# Side-chain replacements in a nanobody against a bacterial DUF1311 domain-containing protein

The target, a bacterial DUF1311 domain-containing protein: MRKLLFLLLLFPIFSVRAAEPEILCPGQNTVEMRWCASKGLEESRRALKEQLPQEILEKWEQVTKDVCSVAHAPYREGTIYPQMVVGCDDRLNRVLLEEFRRLGS

The starting nanobody, numbered sequentially along its chain: EVQLVESGGGLVQPGGSLTLSCAASGFTVSSHLMAWYRQAPGKKRELVAGIDSDGNTDYMDSVKGRFTISRDNAKNSVYLQMNSLRAEDTAVYYCATGYRSSGGYYYGDAFDLWGQGTLVTVSS

Here is the predicted structure of the unmutated complex.
Amino acid sequence: MRKLLFLLLLFPIFSVRAAEPEILCPGQNTVEMRWCASKGLEESRRALKEQLPQEILEKWEQVTKDVCSVAHAPYREGTIYPQMVVGCDDRLNRVLLEEFRRLGS
Amino acid sequence: EVQLVESGGGLVQPGGSLTLSCAASGFTVSSHLMAWYRQAPGKKRELVAGIDSDGNTDYMDSVKGRFTISRDNAKNSVYLQMNSLRAEDTAVYYCATGYRSSGGYYYGDAFDLWGQGTLVTVSS
């Protein structure tokens, strides 16, 4: 009896998926910037999964993570560093996606 | 019209101090991530310090503890207090913000409004 009531209470939690924050990207504070960077990376990764075999994608992501960490090393101890690295990963994904778009098809 | 105007650059000795100012017009600085960038000759432009809409501040590691970013909402201005200056701090300093929102999904470095810059020279 009480277990069924808890399951009914969990159903409103499914409605949370429809309540994405109304953040205007690229964001104006750390919270917004991190949300926007993560959203952008998720979208570009999803697009790359459609273009690359899984093993190649994993190698690409390991290399870009390392490259982006080196490129942003001067900011490593700052609170902005996570979104810099995520933004860097997303930018590199989008450059690669542009290569696949090849005009003239 | 929307613009950023930097001032306060100049010649200063190593160990000295300098305050840079950035006056904004056409928008409210307190609603935006505001940043100072610098560029030395032959080097890429680098983020020095930022202050977000909540007042959180960040610094590149090499200036942390020496530089302080702040904002005066009544004057619609942002400042960079630079202390213990070193020769490697010599650069043109730019104030910047992500005002017009660049397209797409680049979120950590979407600065599309820049001032003209102010030169800081640290020399004996």
């Amino acid at each position: 009896m009480r277990k069924l009531l808890f399951l009914l209470l969990l159903f409103p939690i499914f409605s949370v998926r429809a309540a994405e924050p109304e953040i205007l990207c690229p964001g104006q504070n750390t919270v917004e910037m991190r949300w926007c960077a993560s959203k952008g990376l998720e979208e570009s990764r999803r697009a790359l999964k459609e273009q690359l075999p899984q093993e190649i994608l994993e190698k690409w992501e390991q290399v870009t993570k390392d490259v982006c960490s080196v490129a942003h090393a001067p900011y490593r101890e700052g609170t902005i560093y996570p979104q810099m690295v995520v933004g860097c990963d997303d930018r590199l994904n989008r450059v690669l996606l542009e290569e696949f778009r090849r005009l003239g098809s | 019209e929307v613009q950023l105007v930097e001032s306060g650059g100049g010649l200063v000795q190593p160990g000295g101090s300098l305050t840079l100012s950035c006056a904004a017009s056409g928008f409210t600085v307190s609603s935006h991530l505001m940043a100072w960038y610098r560029q030395a000759p032959g080097k890429k432009r680098e983020l020095v310090a930022g202050i977000d809409s909540d007042g959180n501040t960040d610094y590149m590691d090499s200036v942390k503890g020496r530089f302080t970013i702040s904002r005066d909402n009544a004057k619609n201005s942002v400042y960079l207090q630079m202390n213990s200056l070193r020769a490697e701090d010599t650069a043109v300093y730019y104030c910047a913000t992500g005002y017009r929102s660049s397209g797409g999904y680049y979120y950590g470095d979407a600065f599309d409004l820049w001032g003209q810059g102010t030169l800081v020279t640290v020399s004996s």

None of these binders was made or assayed, so every structure and outcome below is a computed prediction.

## Trial 1: tyrosine 107 to threonine and aspartate 109 to phenylalanine

Changing tyrosine 107 to threonine and aspartate 109 to phenylalanine, both in the binder's CDR3 loop, was predicted to impair binding relative to the start. Tyr107 had rested against the target's Pro26, while Asp109 had grazed its Arg91. The variant could not be placed reliably on the target, and neither replacement could be blamed individually. The starting design was kept.

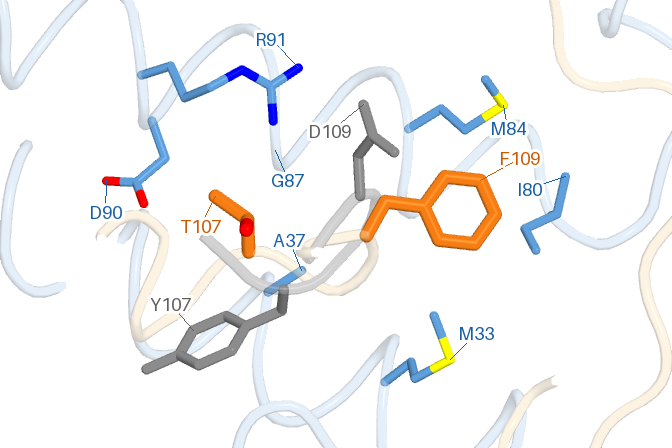
Tyrosine 107 to threonine and aspartate 109 to phenylalanine, with old side chains gray, new ones orange, and target residues including Met33, Met84 and Arg91 blue. Each close-up shows one of several predicted models, with close polar atoms joined by dashes; some don't hold up in repeat predictions, and the text doesn't count them.

## Trial 2: aspartate 54 to glutamate

The CDR2 replacement of aspartate 54 to glutamate ranked worse than the start. Asp54 had packed against the target's Asn29, but no dependable arrangement emerged with Glu54. Since glutamate keeps the charge and adds one methylene group, its extra length may have been the problem.

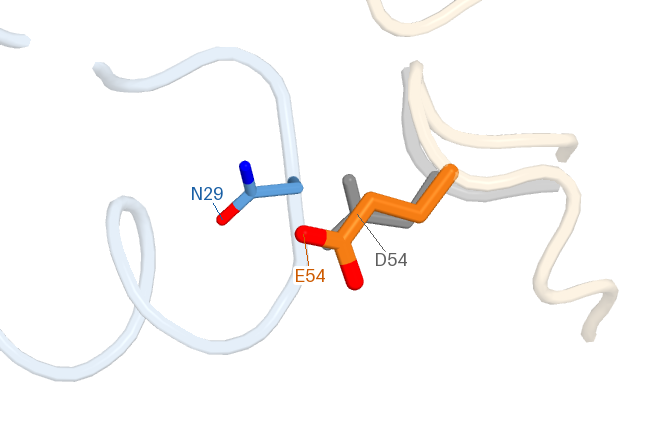
Aspartate 54 to glutamate beside target Asn29, with the variant overlaid on the earlier design's pose.

## Trial 3: serine 53 to threonine

Changing serine 53 to threonine in CDR2 was predicted to improve binding. Ser53 had packed against the target's Gln28 and hydrogen-bonded to that residue's backbone and to Asn29. Thr53 kept only the packing, while the binder's framework residue Asp61 gained a hydrogen bond to the backbone of target Arg76.

These contacts did not clearly explain the gain, though threonine's branched side chain may have steadied the loop. This variant became the best design so far.

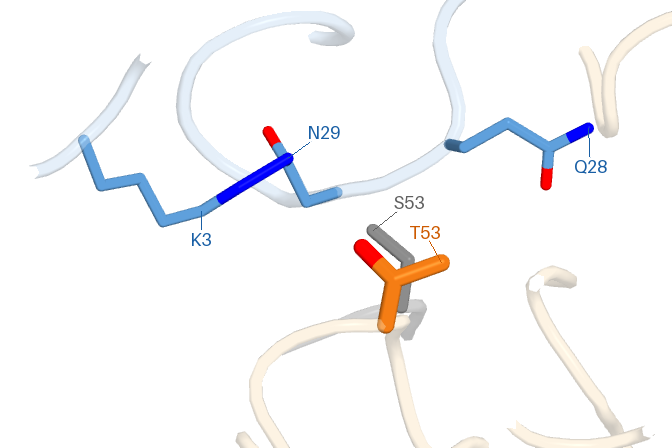
Serine 53 to threonine, with target Gln28 and Asn29.

## Trial 4: aspartate 54 to proline

With aspartate 54 changed to proline, the binder ranked far worse than the best design so far. Asp54 had only brushed the target's Asn29 in that design, and the proline variant's placement was uncertain. Proline restricts the backbone and lacks an amide hydrogen, so it may have distorted CDR2.

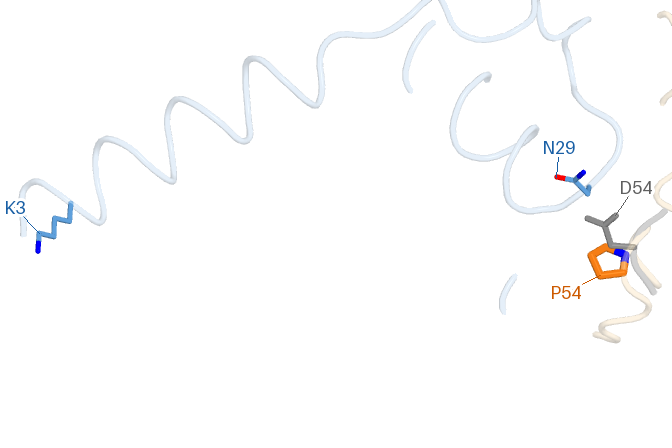
Aspartate 54 to proline, with target Lys3 and Asn29.

## Trial 5: tyrosine 106 to phenylalanine and aspartate 109 to glycine

Two CDR3 replacements, tyrosine 106 to phenylalanine and aspartate 109 to glycine, were together predicted to be very harmful. Tyr106 had lain against the target's Met33 and Met84, with Asp109 just reaching its Arg91. The pair removed a hydroxyl and a charge and could have loosened the loop, but it yielded no trustworthy complex, and these effects could not be separated.

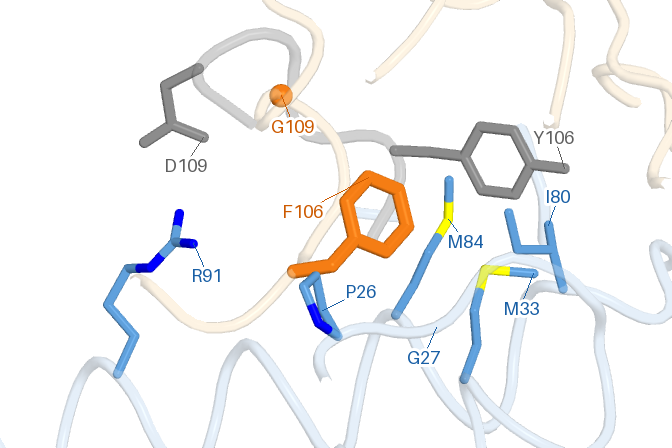
Tyrosine 106 to phenylalanine and aspartate 109 to glycine, overlaid on the earlier pose, with target Met33, Met84 and Arg91.

## Trial 6: tyrosine 106 to valine

The single replacement of tyrosine 106 to valine underperformed badly in silico. Tyrosine's ring had covered Met33 and Met84 on the target's helices, whereas the valine variant had no well-defined position. Valine is hydrophobic but short, and probably could not span the same surface.

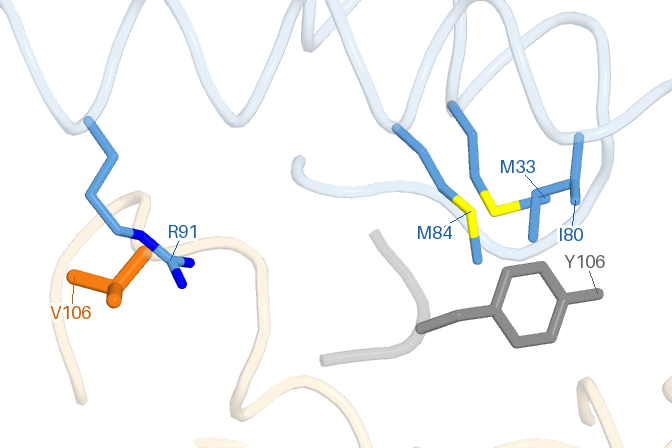
Tyrosine 106 to valine, superimposed on the earlier pose, with target Met33, Ile80, Met84 and Arg91.

## Trial 7: serine 102 to arginine

Changing serine 102 to arginine in CDR3 was predicted to be harmless but brought no advantage. A hydrogen bond to the backbone of target Leu24 gave way to packing against that residue. Elsewhere, the binder's Tyr106 gained contact with target Pro26, and its Leu33 lost contact with target Met33. The exchanges apparently balanced out, and Ser102 stayed.

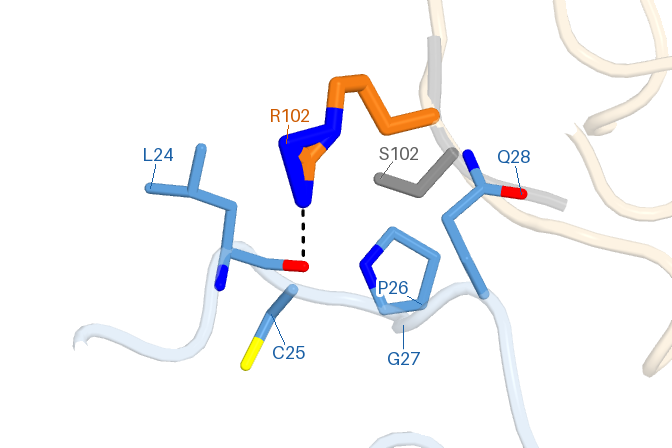
Serine 102 to arginine beside the target loop from Leu24 to Gln28.

## Trial 8: histidine 32 to arginine

The CDR1 replacement of histidine 32 to arginine ranked about level with the best design so far. Both side chains merely skimmed the target's Gln28, suggesting that arginine's length and positive charge found nothing new to engage. His32 was retained for the next trial.

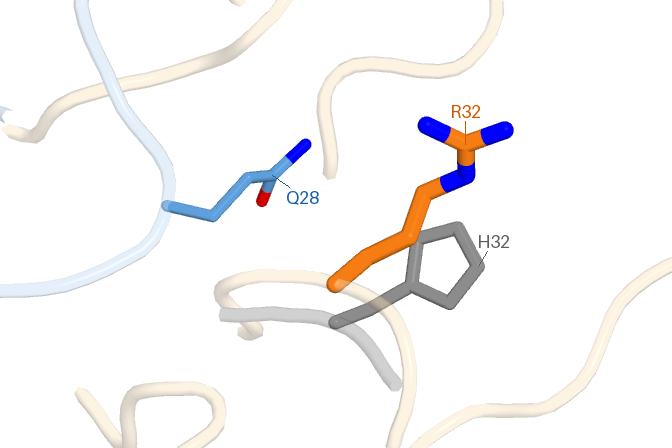
Histidine 32 to arginine near target Gln28.

## Trial 9: glycine 98 to tyrosine

Changing glycine 98 to tyrosine in CDR3 outperformed the best design so far in silico. Glycine, lacking a side chain, had made little contact with the target's Gln28. Tyr98 packed against target Pro26 and Gln28, and hydrogen-bonded to the backbones of Gly27 and Gln28 and to the Gln28 side chain. The binder's Thr53 also gained a bond to that Gln28 backbone, and its Tyr105 reached target Cys25 and Lys39.

An exposed loop offers both packing surface and free backbone groups, which plausibly suited a ring tipped with a hydroxyl. Tyr98 was carried forward with Thr53.

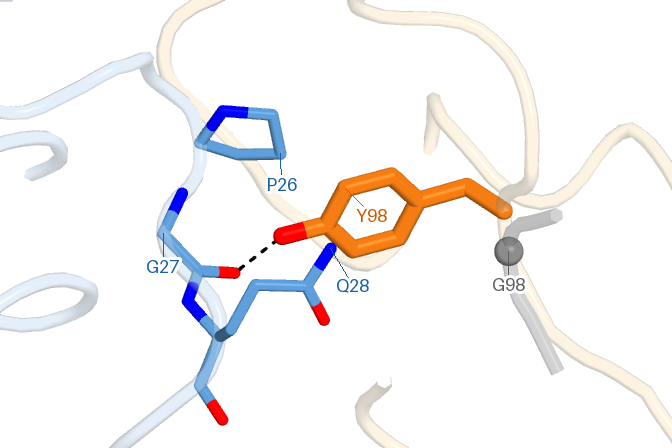
Glycine 98 to tyrosine, with target Pro26, Gly27 and Gln28.

## Trial 10: histidine 32 to tyrosine and aspartate 109 to valine

Combining histidine 32 to tyrosine with aspartate 109 to valine was predicted to impair binding severely. Binder position 32 stayed at the fringe of target Gln28. Asp109, however, had by now formed a salt bridge with target Arg91, which uncharged valine exchanged for a glancing contact with Pro26. The binder's Tyr105 also lost its hold on target Glu43, and its Tyr107 left Pro26. The contacts pointed toward position 109, although this trial did not isolate it.

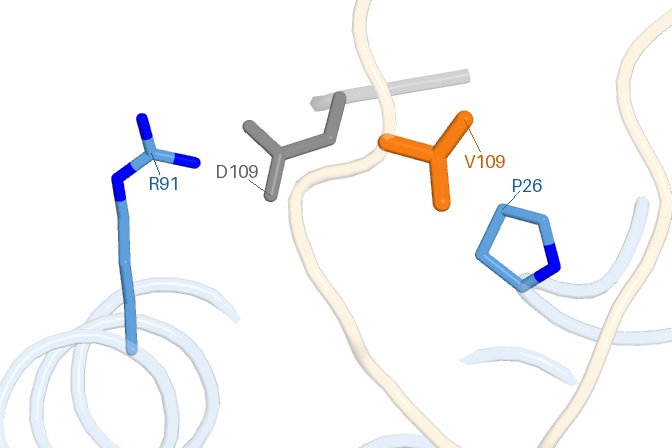
Aspartate 109 to valine, with target Pro26 and Arg91.

## Trial 11: tyrosine 105 to proline

The CDR3 replacement of tyrosine 105 to proline ranked far worse. Tyr105 had nestled among the target's Cys25, Cys36, Lys39, Gly40 and Glu43, hydrogen-bonding to the last. Proline only grazed Cys36, Ala37 and Gly40, the binder shifted, and its Asp54 lost packing against target Asn29. A helical glycine such as Gly40 leaves room for a ring, and proline probably left that space unfilled while also constraining CDR3.

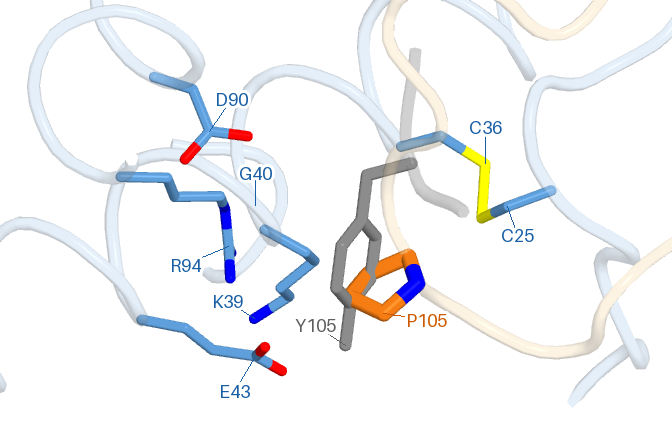
Tyrosine 105 to proline, with target residues including Cys36, Lys39, Gly40 and Glu43.

## Trial 12: histidine 32 to serine

Changing histidine 32 to serine underperformed in silico. Either residue made only marginal contact with the target's Gln28, and the binder's Tyr98 actually gained packing against target Gly27. The contacts did not account for this outcome.

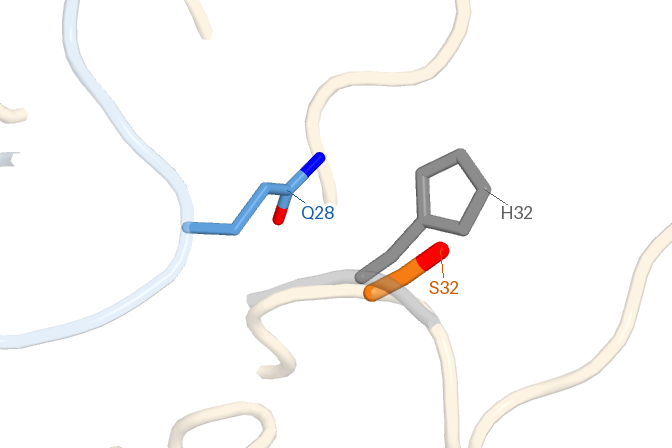
Histidine 32 to serine near target Gln28.

## Trial 13: tyrosine 98 to glycine and arginine 100 to glycine

Returning tyrosine 98 to glycine while changing arginine 100 to glycine was predicted to be very harmful. Tyr98's packing and hydrogen bonds along target Pro26 to Gln28 disappeared. The binder's Tyr105 lost target Cys25, Lys39 and Gly40, though its Tyr106 picked up Ile80. Position 100 had no persistent target contact in either form. The result agreed with trial 9 on the value of Tyr98, but the second glycine may also have made CDR3 too flexible.

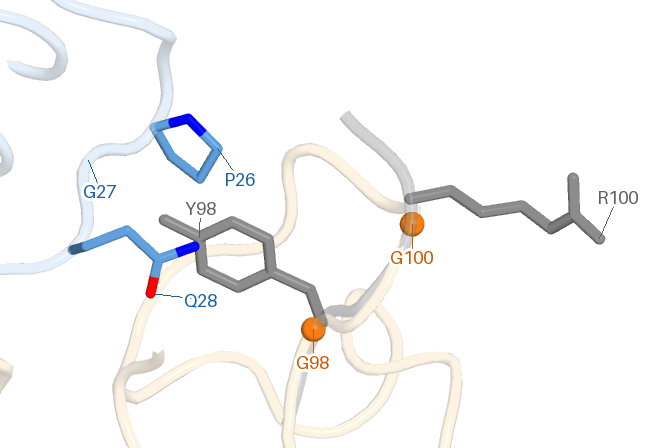
Tyrosine 98 to glycine and arginine 100 to glycine, with target Pro26, Gly27 and Gln28.

## Trial 14: aspartate 109 to lysine

Changing aspartate 109 to lysine was predicted to impair binding greatly. The salt bridge to the target's Arg91 vanished, and lysine scarcely reached Pro26. Despite some new contacts elsewhere, the binder's Tyr98 lost packing against target Gln28, as did its Tyr105 against Cys36 and Gly40. With position 109 altered alone, this was the clearest indication that a negative charge belongs opposite Arg91.

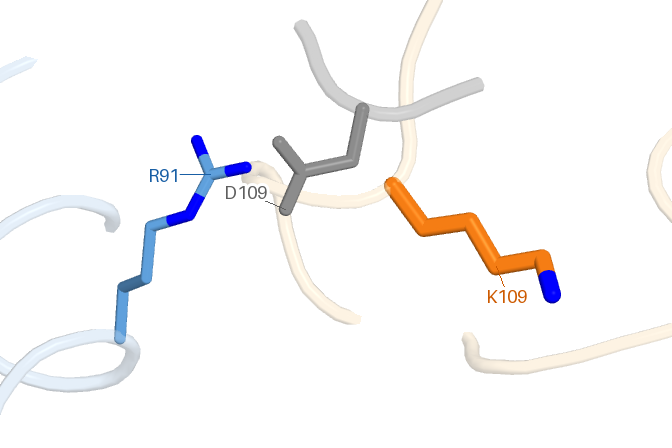
Aspartate 109 to lysine, with target Arg91.

## Trial 15: tyrosine 106 to arginine

The replacement of tyrosine 106 to arginine ranked worse. In the best design so far, Tyr106 lay against the target's Gly87 and Arg91. Arginine instead brought a positive charge close to Arg91, making repulsion a likely cost alongside the missing ring. The binder's Ser101 gained contact with target Leu24, but its Tyr98 stopped packing against Gln28.

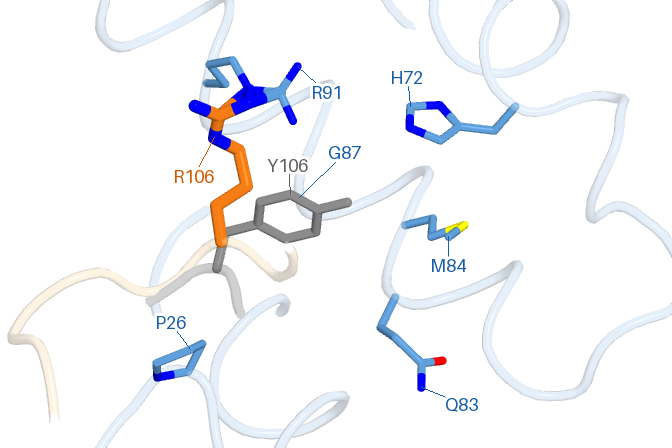
Tyrosine 106 to arginine, with target residues including Met84, Gly87 and Arg91.

## Trial 16: histidine 32 to arginine and aspartate 58 to tyrosine

Together, histidine 32 to arginine and aspartate 58 to tyrosine were predicted to be helpful. Binder position 32 still only brushed target Gln28. In CDR2, Asp58 had packed against and hydrogen-bonded to the target's Thr79 and Ile80. Tyr58 gave up those bonds but kept the packing, extended it to Met33, and hydrogen-bonded to the backbone and side chain of target Thr30. The binder's Tyr98 also gained contact with target Gly27.

Because Arg32 alone had made no difference on an earlier design, Tyr58 probably supplied the gain by bridging two stretches of the target. Both replacements entered the best design so far.

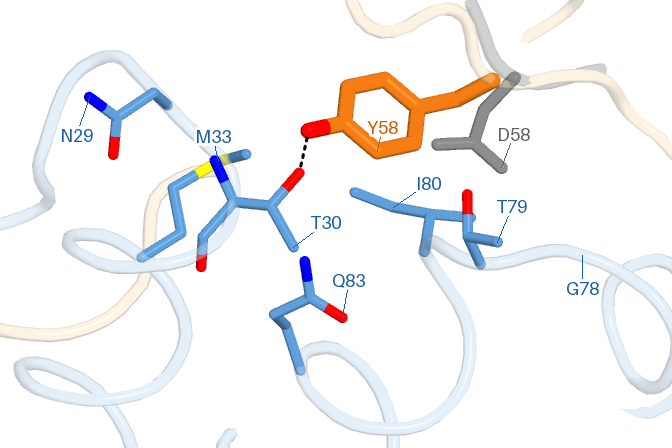
Aspartate 58 to tyrosine, with target residues including Thr30, Met33, Thr79 and Ile80.

## Trial 17: leucine 33 to lysine

In CDR1, changing leucine 33 to lysine underperformed in silico. Lys33 kept leucine's backbone hydrogen bond to target Gln28, added a bond to the Gly27 backbone, and packed against the target's Gly27, Gln28 and Met33. The binder's Tyr98 and Tyr106 gained contacts too. However, its Tyr58 lost its links to target Thr30 and Met33, which may have outweighed all these additions.

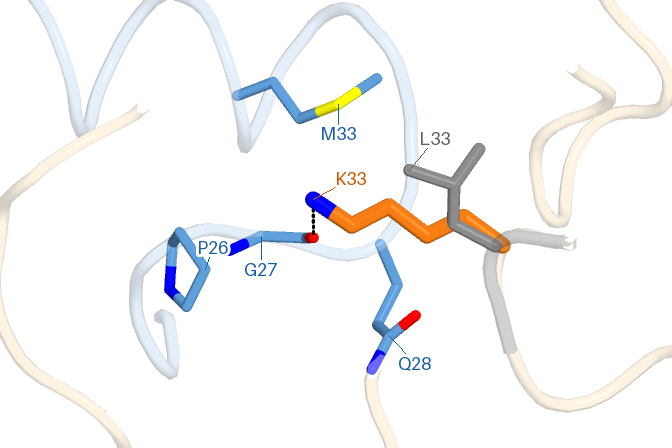
Leucine 33 to lysine, with target Pro26, Gly27, Gln28 and Met33.

## Trial 18: asparagine 56 to serine

With asparagine 56 changed to serine in CDR2, the design ranked far worse. Asn56 had hydrogen-bonded to the target's Thr30, and the variant could not be positioned with any certainty. Serine is also polar, but may have been too short to preserve that bond.

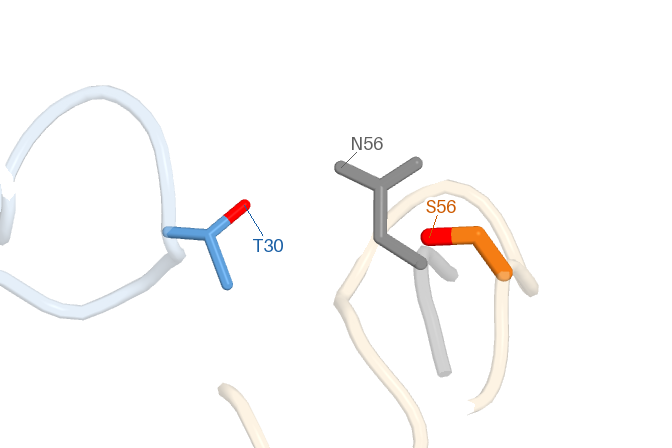
Asparagine 56 to serine near target Thr30.

## Trial 19: aspartate 52 to glutamate and tyrosine 107 to leucine

Pairing aspartate 52 to glutamate with tyrosine 107 to leucine was predicted to impair binding sharply. Glu52 preserved aspartate's contacts with target Asn29 and Thr30 and added packing against Thr30, yet its CDR2 neighbors Thr53, Asp54 and Tyr58 lost interactions with that stretch. Tyr107 had spanned the target's Pro26, Met33, Ile80 and Met84, while leucine reached only Met33. Crowding in CDR2, reduced hydrophobic coverage or both could have been responsible, and neither replacement was kept.

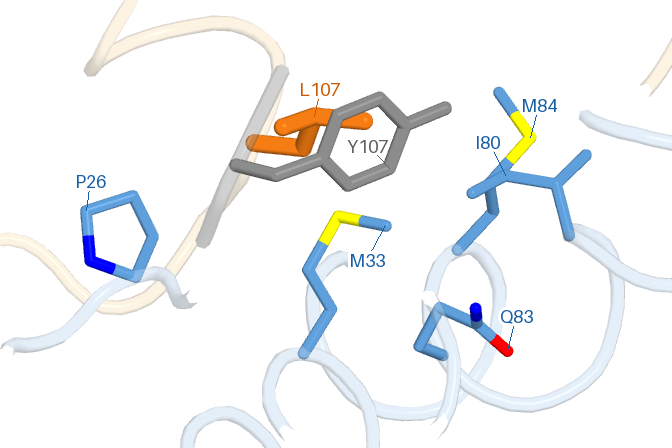
Tyrosine 107 to leucine, with target residues including Pro26, Met33, Ile80 and Met84.

## The final design

The best design overall came from trial 16 and ranked far better than the start, with a confidently predicted interface. It carried histidine 32 to arginine, serine 53 to threonine, aspartate 58 to tyrosine and glycine 98 to tyrosine.

Its sequence: EVQLVESGGGLVQPGGSLTLSCAASGFTVSSRLMAWYRQAPGKKRELVAGIDTDGNTYYMDSVKGRFTISRDNAKNSVYLQMNSLRAEDTAVYYCATYYRSSGGYYYGDAFDLWGQGTLVTVSS

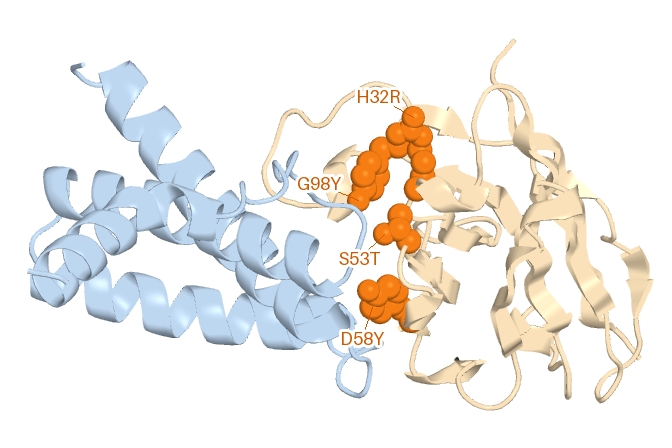
The final complex, with the target pale blue, the binder pale orange, and side chains that differ from the start as orange spheres.

## What this target wants from a binder

The predictions favored tyrosines across the binding face. Tyr98 lay along the target's Pro26 to Gln28 loop, and Tyr58 linked target Thr30 and Met33 with Thr79 and Ile80. Tyr105 covered the target helix around Gly40 and Glu43, Tyr106 met its Met84 and Gly87, and Tyr107 spanned the hydrophobic patch around its Met33, although position 107 was never changed alone.

Among the binder's polar residues, the predictions favored Asp109 opposite target Arg91, and Asp52, Thr53, Asp54 and Asn56 along target Gln28 to Thr30. The framework residues Leu47, Met60 and Asp61 held the target's Pro74 to Glu77 loop but were not varied. Binder positions 32 and 102 tolerated arginine without clear benefit.

The predictions argued against proline at binder positions 54 and 105, valine at 106, positive charge at 33, 106 or 109, and serine at 32. Even conservative changes of length in CDR2, such as glutamate at 54 or serine at 56, were disfavored.